Target sequence (a DUF6306 domain-containing protein from Burkholderia): MSNRTHDDGHDARPAKAADESADAQRDALLALLNELLEAERAGARVASETAVEIDDPELHRLVAGIRQDEAHWCAVLVDAIRSLDATPTHATGAFYEKAMAIDDLAERLAFLNRGQRWVVRKLQALLPTLAQPDMHHALTQMLVAHEKNIGAVDVQLRIKGGEPGAV

Starting minibinder, 73 residues: PPLTPAQRMARDPEGARAMIYFLLVAITGPGFAEEFDDDDPDALEMDRRMKRFALRWAQFLFALYREELRRRQ

In silico complex, binder last:
């Protein structure tokens, strides 16, 4: 008669804890990707509507380019969420309404840059943890593009705020 | 036999540091609603869900890491 009276599935307990850890990681990743998507949707709308107010050709091109970039990153984020067998949310939040309530153009663009910096902070934290190579590559490109656009807006705001004779 | 998740984490200190930093940012940093003073209850709940999932991930990861340290003792 066999005397094996205790668990004969030694590996099941570590495997179950590992599965629960992977599920929690996937859920956290999905939650962040959806927050990023909400931010990009809102930023694209702000950029689109702000561009029509801009007379300066260089600033207009920059802001219109930001709209195009953020629309592209929305598509990238949707693809990333779907690659994890999930459905993107449709949340819009208050960022768009708060941004468009700012009448001063320079102040509104600074507010848009705050949104872009929030995205950069989240991407910087996320990227080193990503195991999926295609998602890592795409979101690295997203990070680089956001840093470039933030810098370009900062340069434009400094020029307009500090130029001698810019009265 | 293949390495457990805890064994992989213990052998990859840069990966472990990256995970800890992400979890710190996710748990303690502002979500999108909080960052921009969004009063919508659904937006605030989305922020809370993010923090809840990150905290659960941290708890499981820490438990796996402590188990690996015990096996090495």
């Amino acid at each position: 008669m066999s005397n094996r009276t205790h668990d004969d599935g030694h590996d099941a307990r570590p495997a179950k804890a590992a599965d629960e850890s992977a599920d929690a990681q996937r859920d956290a990743l999905l939650a962040l990707l959806n927050e990023l998507l909400e931010a990009e949707r809102a930023g694209a709308r702000v950029a689109s509507e702000t561009a029509v107010e801009i007379d300066d050709p260089e600033l207009h091109r920059l802001v219109a380019g930001i709209r195009q970039d953020e629309a592209h990153w929305c598509a990238v984020l949707v693809d990333a969420i779907r690659s994890l067998d999930a459905t993107p949310t449709h949340a819009t939040g208050a960022f768009y309404e708060k941004a468009m309530a700012i009448d001063d153009l320079a102040e509104r663009l600074a507010f848009l840059n705050r949104g872009q910096r929030w995205v950069v902070r989240k991407l910087q934290a996320l990227l080193p943890t990503l195991a999926q190579p295609d998602m890592h590559h795409a979101l690295t490109q997203m990070l680089v593009a956001h840093e470039k656009n933030i810098g370009a807006v900062d340069v434009q705001l400094r020029i307009k705020g500090g130029e001698p004779g810019a009265v | 036999p293949p390495l457990t998740p805890a064994q992989r984490m213990a052998r990859d200190p840069e990966g472990a540091r990256a995970m800890i930093y992400f979890l710190l940012v996710a748990i303690t940093g502002p979500g999108f609603a909080e960052e921009f003073d969004d009063d919508d209850p659904d937006a605030l709940e989305m922020d809370r869900r993010m923090k809840r999932f990150a905290l659960r991930w941290a708890q499981f990861l820490f438990a796996l890491y402590r188990e690996e340290l015990r096996r090495r003792q």

The site is mostly helical. Binder helix 2 rests against target Leu32 and the Ala125 to Thr129 stretch, helix 3 meets the target's aromatic Phe95, Phe111 and Trp118, and helix 4 runs along an alanine-rich, acidic surface from target Ala17 to Glu35. All structures and outcomes here are computed, so each verdict on binding is a prediction rather than a measurement.

Every design is built on the best so far, called the reference, and compared with it. Mutated residues always belong to the binder.

## Design 1: Asp38→Pro

Predicted binding after Asp38→Pro is far worse than the reference's. In its loop, Asp38 lies against target Gly93 and Ala94 and hydrogen bonds to the Ala94 backbone, despite the like charge of target Glu38 nearby. The proline variant cannot be placed reliably on the target. Losing that bond and constraining the loop probably outweigh any relief from repulsion.

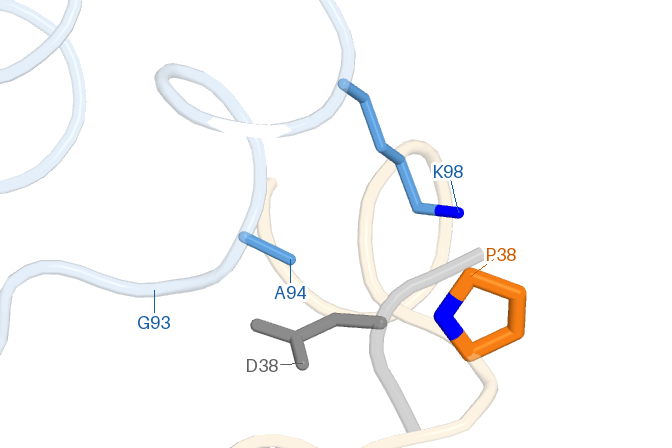
Asp38→Pro overlaid on the reference pose near target Gly93, Ala94 and Lys98, with the old side chain gray, the new one orange and target residues blue. These views use one predicted model apiece and draw its polar contacts as dashes; the text follows the consensus of the predictions, so the two can differ.

## Design 2: Pro30→Trp

The Pro30→Trp variant seems, in the model, to bind far less strongly than the reference. The backbone at loop residue Pro30 hydrogen bonds to target Trp118 and Lys122, whereas tryptophan yields no dependable binding arrangement. This close approach may need proline's compact, rigid shape.

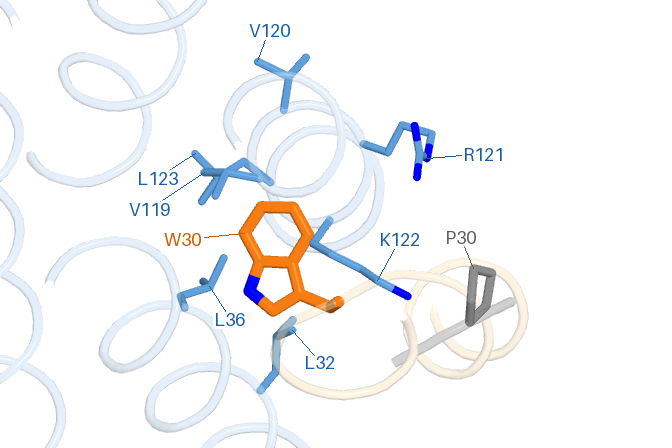
Pro30→Trp overlaid on the reference pose, near target Leu32, Arg121 and Lys122.

## Design 3: Phe53→Ala

Phe53→Ala is predicted to be an improvement. On helix 4, alanine touches the same target residues as phenylalanine did, Asp27 and Ala28, and binder Arg56 gains a salt bridge to Asp27. Removing the ring plausibly lets the helices settle together. This becomes the reference.

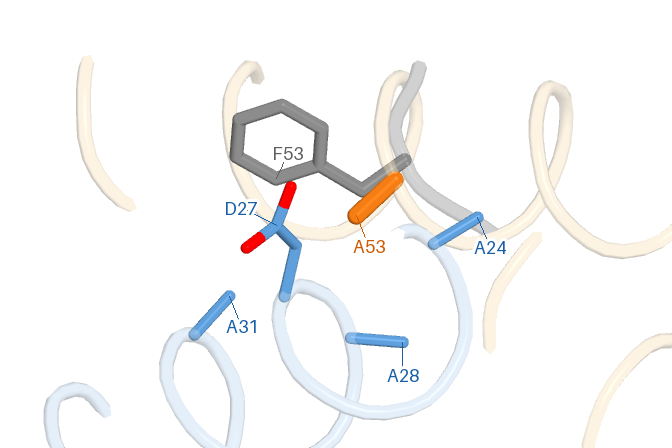
Phe53→Ala beside target Ala24, Asp27, Ala28 and Ala31.

## Design 4: Phe22→Tyr + Ala53→Gly

With Phe22→Tyr + Ala53→Gly in place, the modelled binder falls far short of the reference. Phe22 on helix 2 nestles among target Leu32, Ala125, Leu126 and Thr129, but tyrosine keeps only Ala125. Gly53 gives up alanine's packing and merely grazes target Ala24 and Ala28. A hydroxyl in a greasy patch and a helix-loosening glycine could both contribute, and new contacts elsewhere do not compensate.

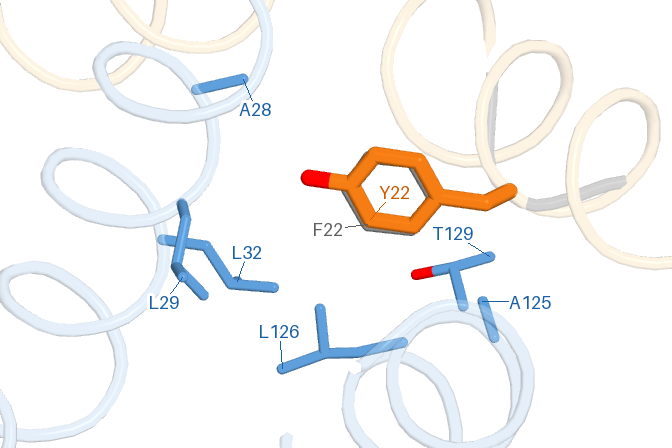
Phe22→Tyr among target Leu32, Ala125, Leu126 and Thr129.

## Design 5: Phe22→Tyr + Leu64→Ile

For Phe22→Tyr + Leu64→Ile, we'd expect weaker binding than the reference's. This time tyrosine retains phenylalanine's contacts, while Ile64 on helix 4 keeps target Ala17 but loses target Ala18. The cost could come from burying the hydroxyl or from isoleucine's different branching, since neither mutation is tested alone.

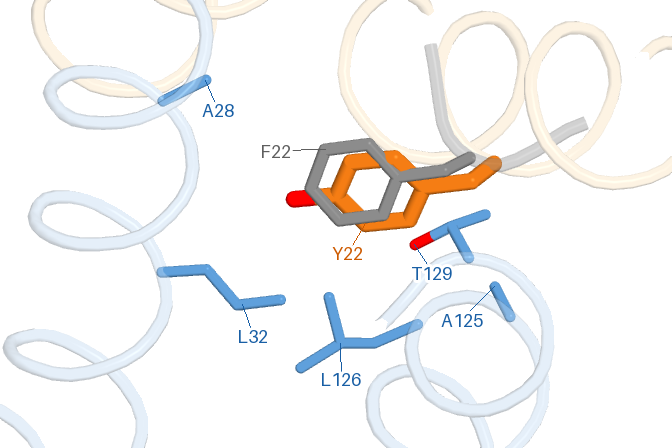
Phe22→Tyr with target Ala28, Leu32, Ala125, Leu126 and Thr129.

## Design 6: Tyr21→Gly + Ala43→Leu

So here's the deal with Tyr21→Gly + Ala43→Leu: predicted binding is worse. On helix 4, Ala43 hardly reaches the target, and leucine adds packing against target Glu38 and Ala91. On helix 2, however, glycine loses Tyr21's contact with target Ala125. That loss, perhaps with a floppier helix, may outweigh the gain.

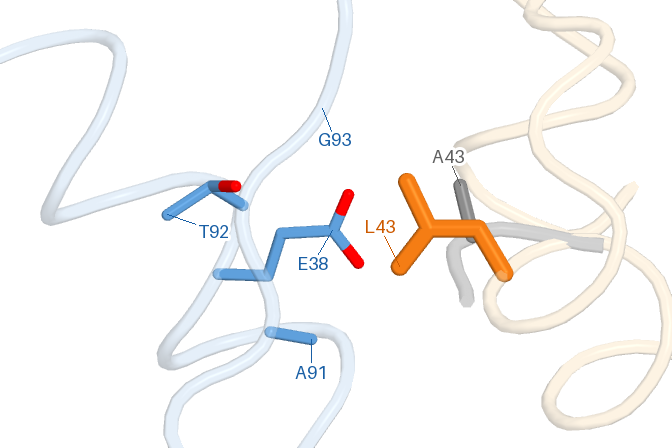
Ala43→Leu near target Glu38, Ala91, Thr92 and Gly93.

## Design 7: Phe32→Asp

Computed binding after Phe32→Asp is far worse than the reference's. Phe32 on helix 3 sits against target Glu38, Ala39, Phe95 and Trp118, and no convincing complex emerges with aspartate. A short carboxylate is presumably a poor match for aromatic rings and a neighboring acid.

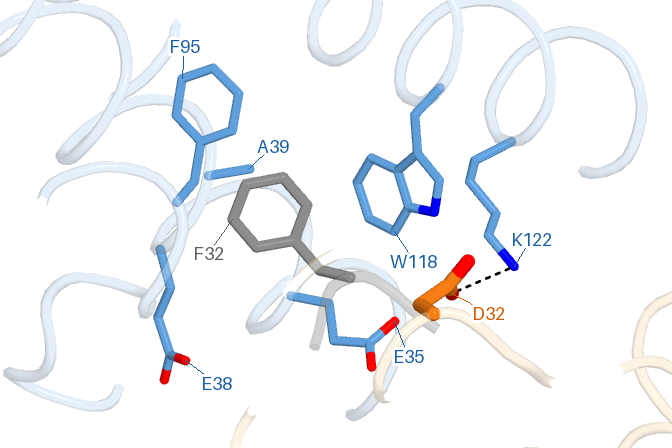
Phe32→Asp overlaid on the reference pose, among target Glu38, Ala39, Phe95 and Trp118.

## Design 8: Ala18→Val + Asp47→His

It seems from the prediction that Ala18→Val + Asp47→His binds much less strongly than the reference. On helix 4, His47 replaces a like-charge pairing with a hydrogen bond to target Glu35, which looks helpful. But on helix 2, Val18 loses alanine's contact with target Pro128, and binder Phe22 leaves target Leu32 and Leu126. Valine may be displacing that helix, though histidine cannot be cleared of blame.

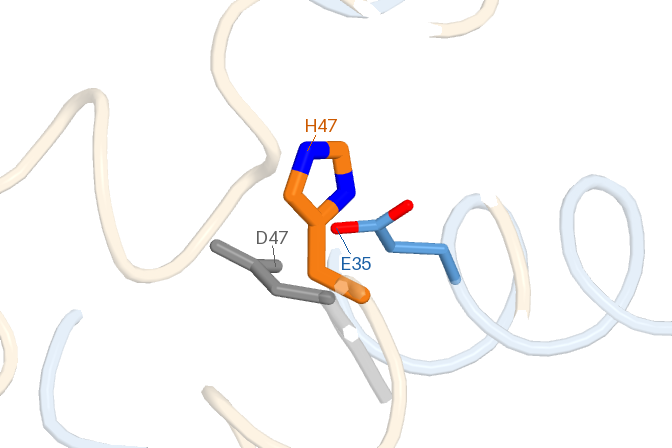
Asp47→His beside target Glu35.

## Design 9: Ala18→Leu

Ala18→Leu is likely a setback for predicted binding. Leucine touches target Pro128 just as alanine does, so the contacts don't explain the drop. Together with the valine design, it suggests that this position prefers a small side chain.

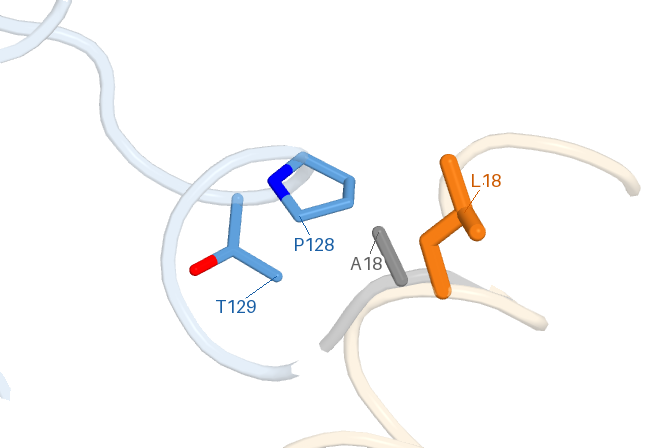
Ala18→Leu next to target Pro128 and Thr129.

## Design 10: Glu67→Met

With Glu67→Met in place, the binder appears to match the reference in the model. Either side chain rests on target Pro14 from the far end of helix 4, so charge seems to matter little at this edge. Glu67 stays.

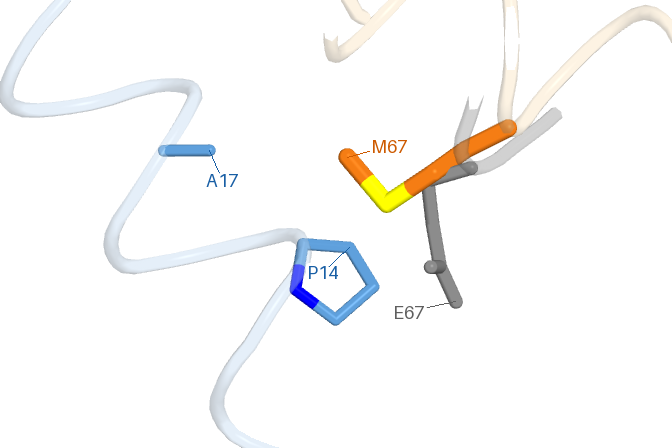
Glu67→Met near target Pro14 and Ala17.

## Design 11: Phe36→Leu

For Phe36→Leu, we'd expect binding on par with the reference's. On helix 3, leucine still reaches target Phe95, Phe111 and Arg114, though no longer Gly115. A smaller hydrophobic side chain apparently covers enough of this patch. The reference keeps Phe36.

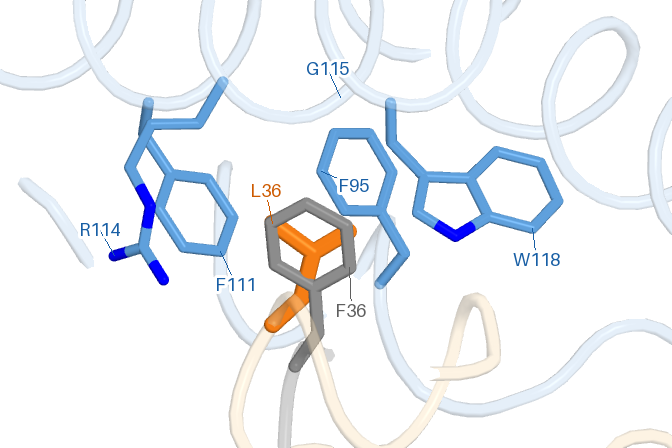
Phe36→Leu among target Phe95, Phe111, Arg114 and Gly115.

## Design 12: Trp57→Phe

Here's the deal with Trp57→Phe: it is predicted to bind better. Both rings lie against target Ala24 and Gln25 from helix 4. Elsewhere, binder Met19 picks up target Thr129 and binder Arg56 forms a salt bridge with target Glu20, while binder Phe22 loses target Leu32. The smaller ring may allow the binder to seat more comfortably. This is the new reference.

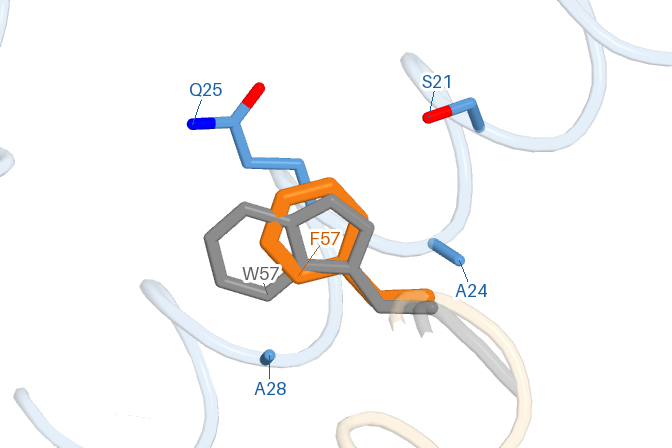
Trp57→Phe beside target Ser21, Ala24, Gln25 and Ala28.

## Design 13: Phe32→Leu

Modelled binding after Phe32→Leu is worse than the reference's. Leucine holds on to target Glu38, Ala39 and Trp118 but misses Phe95, and helix 4 loses polar links to target Glu35 and Glu20. With aspartate also faring poorly, the position seems to need the ring's reach as well as its hydrophobicity.

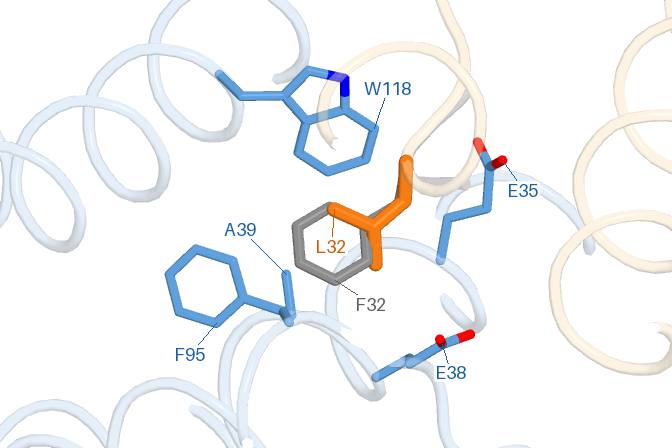
Phe32→Leu among target Glu38, Ala39, Phe95 and Trp118.

## Design 14: Arg56→Tyr

The Arg56→Tyr variant seems, by prediction, to bind about as strongly as the reference. Tyrosine keeps this helix 4 position against target Ala24 but gives up the salt bridge to target Glu20. Either that bridge is worth little, or new contacts offset it, such as a backbone hydrogen bond between binder Asp37 and target Lys98. Arg56 stays.

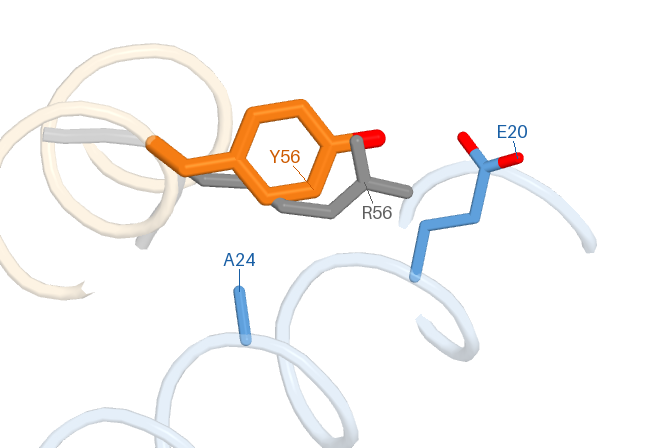
Arg56→Tyr near target Glu20 and Ala24.

## Design 15: Gly15→Tyr + Met46→Arg

Gly15→Tyr + Met46→Arg comes out as a predicted improvement. Met46 on helix 4 leans on target Asn34, Glu35 and Ala91. Arginine keeps Ala91, forms a salt bridge with target Glu38 and hydrogen bonds to the backbone of target Thr92. On helix 2, Tyr15 only brushes target Pro128 and Thr129, where glycine had no lasting contact. A positive charge beside this acidic surface is the likelier explanation, but neither mutation is isolated. Both are carried forward.

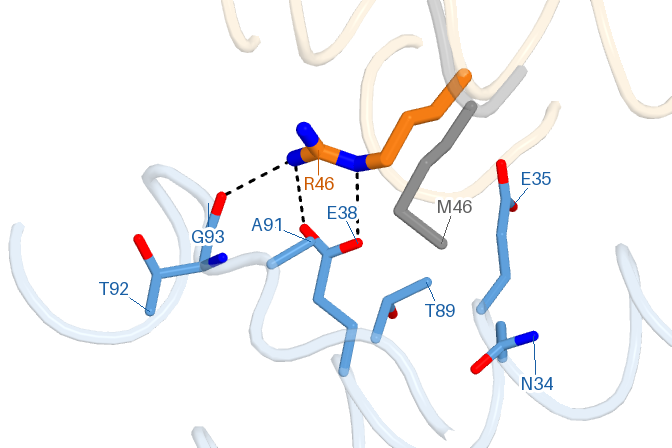
Met46→Arg with target Glu35, Glu38, Ala91 and Thr92.

## Design 16: Phe36→Tyr

With Phe36→Tyr in place, the binder is expected to match the reference. Tyrosine keeps target Phe95 and Phe111, adds target Lys98 and hydrogen bonds to the Phe95 backbone, but leaves target Arg114, Gly115 and Trp118. The trade looks about even, and Phe36 stays.

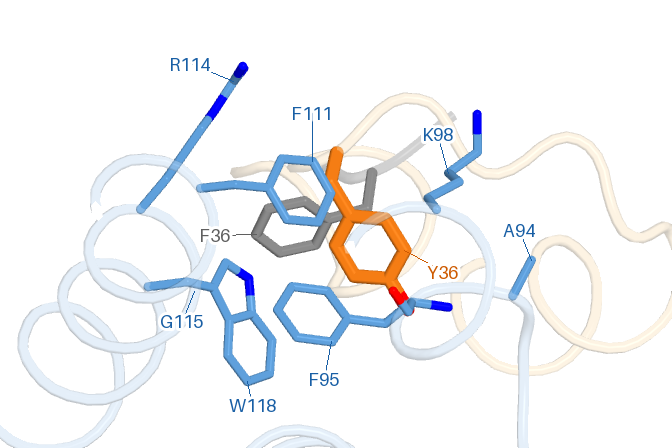
Phe36→Tyr among target Phe95, Lys98, Phe111 and Trp118.

The best design overall is Design 15, which carries Gly15→Tyr + Met46→Arg + Phe53→Ala + Trp57→Phe and is predicted to bind far better than the start.

Its sequence: PPLTPAQRMARDPEYARAMIYFLLVAITGPGFAEEFDDDDPDALERDRRMKRAALRFAQFLFALYREELRRRQ

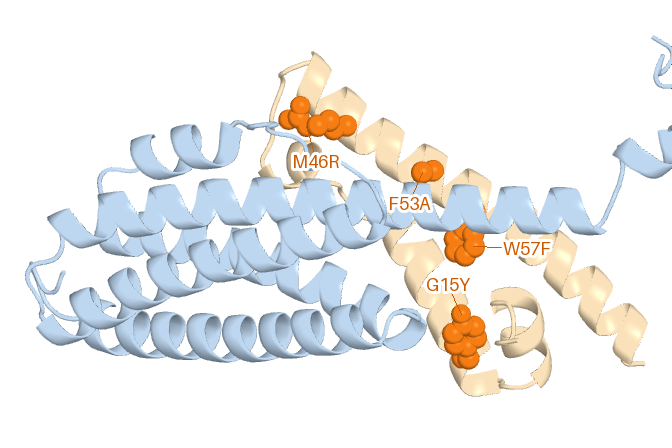
The final complex, with the target pale blue, the binder pale orange and side chains that differ from the start as orange spheres.

## What this target wants

The predictions favor phenylalanine at binder position 32, against target Phe95 and Trp118, with binder Pro30 and Asp38 preserving the loop hydrogen bonds. On helix 2, they favor a small Ala18 and, judging only from paired mutations, keeping Tyr21 and Phe22 against the patch around target Ala125. Along helix 4, less bulk fares better, with alanine at 53 and phenylalanine at 57. Arginine at 46 appears to suit target Glu38, although it is tested only alongside binder Tyr15.

Binder position 36 tolerates leucine or tyrosine, 56 accepts tyrosine and 67 accepts methionine. The predictions argue against an acid or a smaller aliphatic side chain at 32, tryptophan at 30, proline at 38 and extra bulk at 18. Less certainly, they also disfavor tyrosine at 22 and glycine at helical contact positions.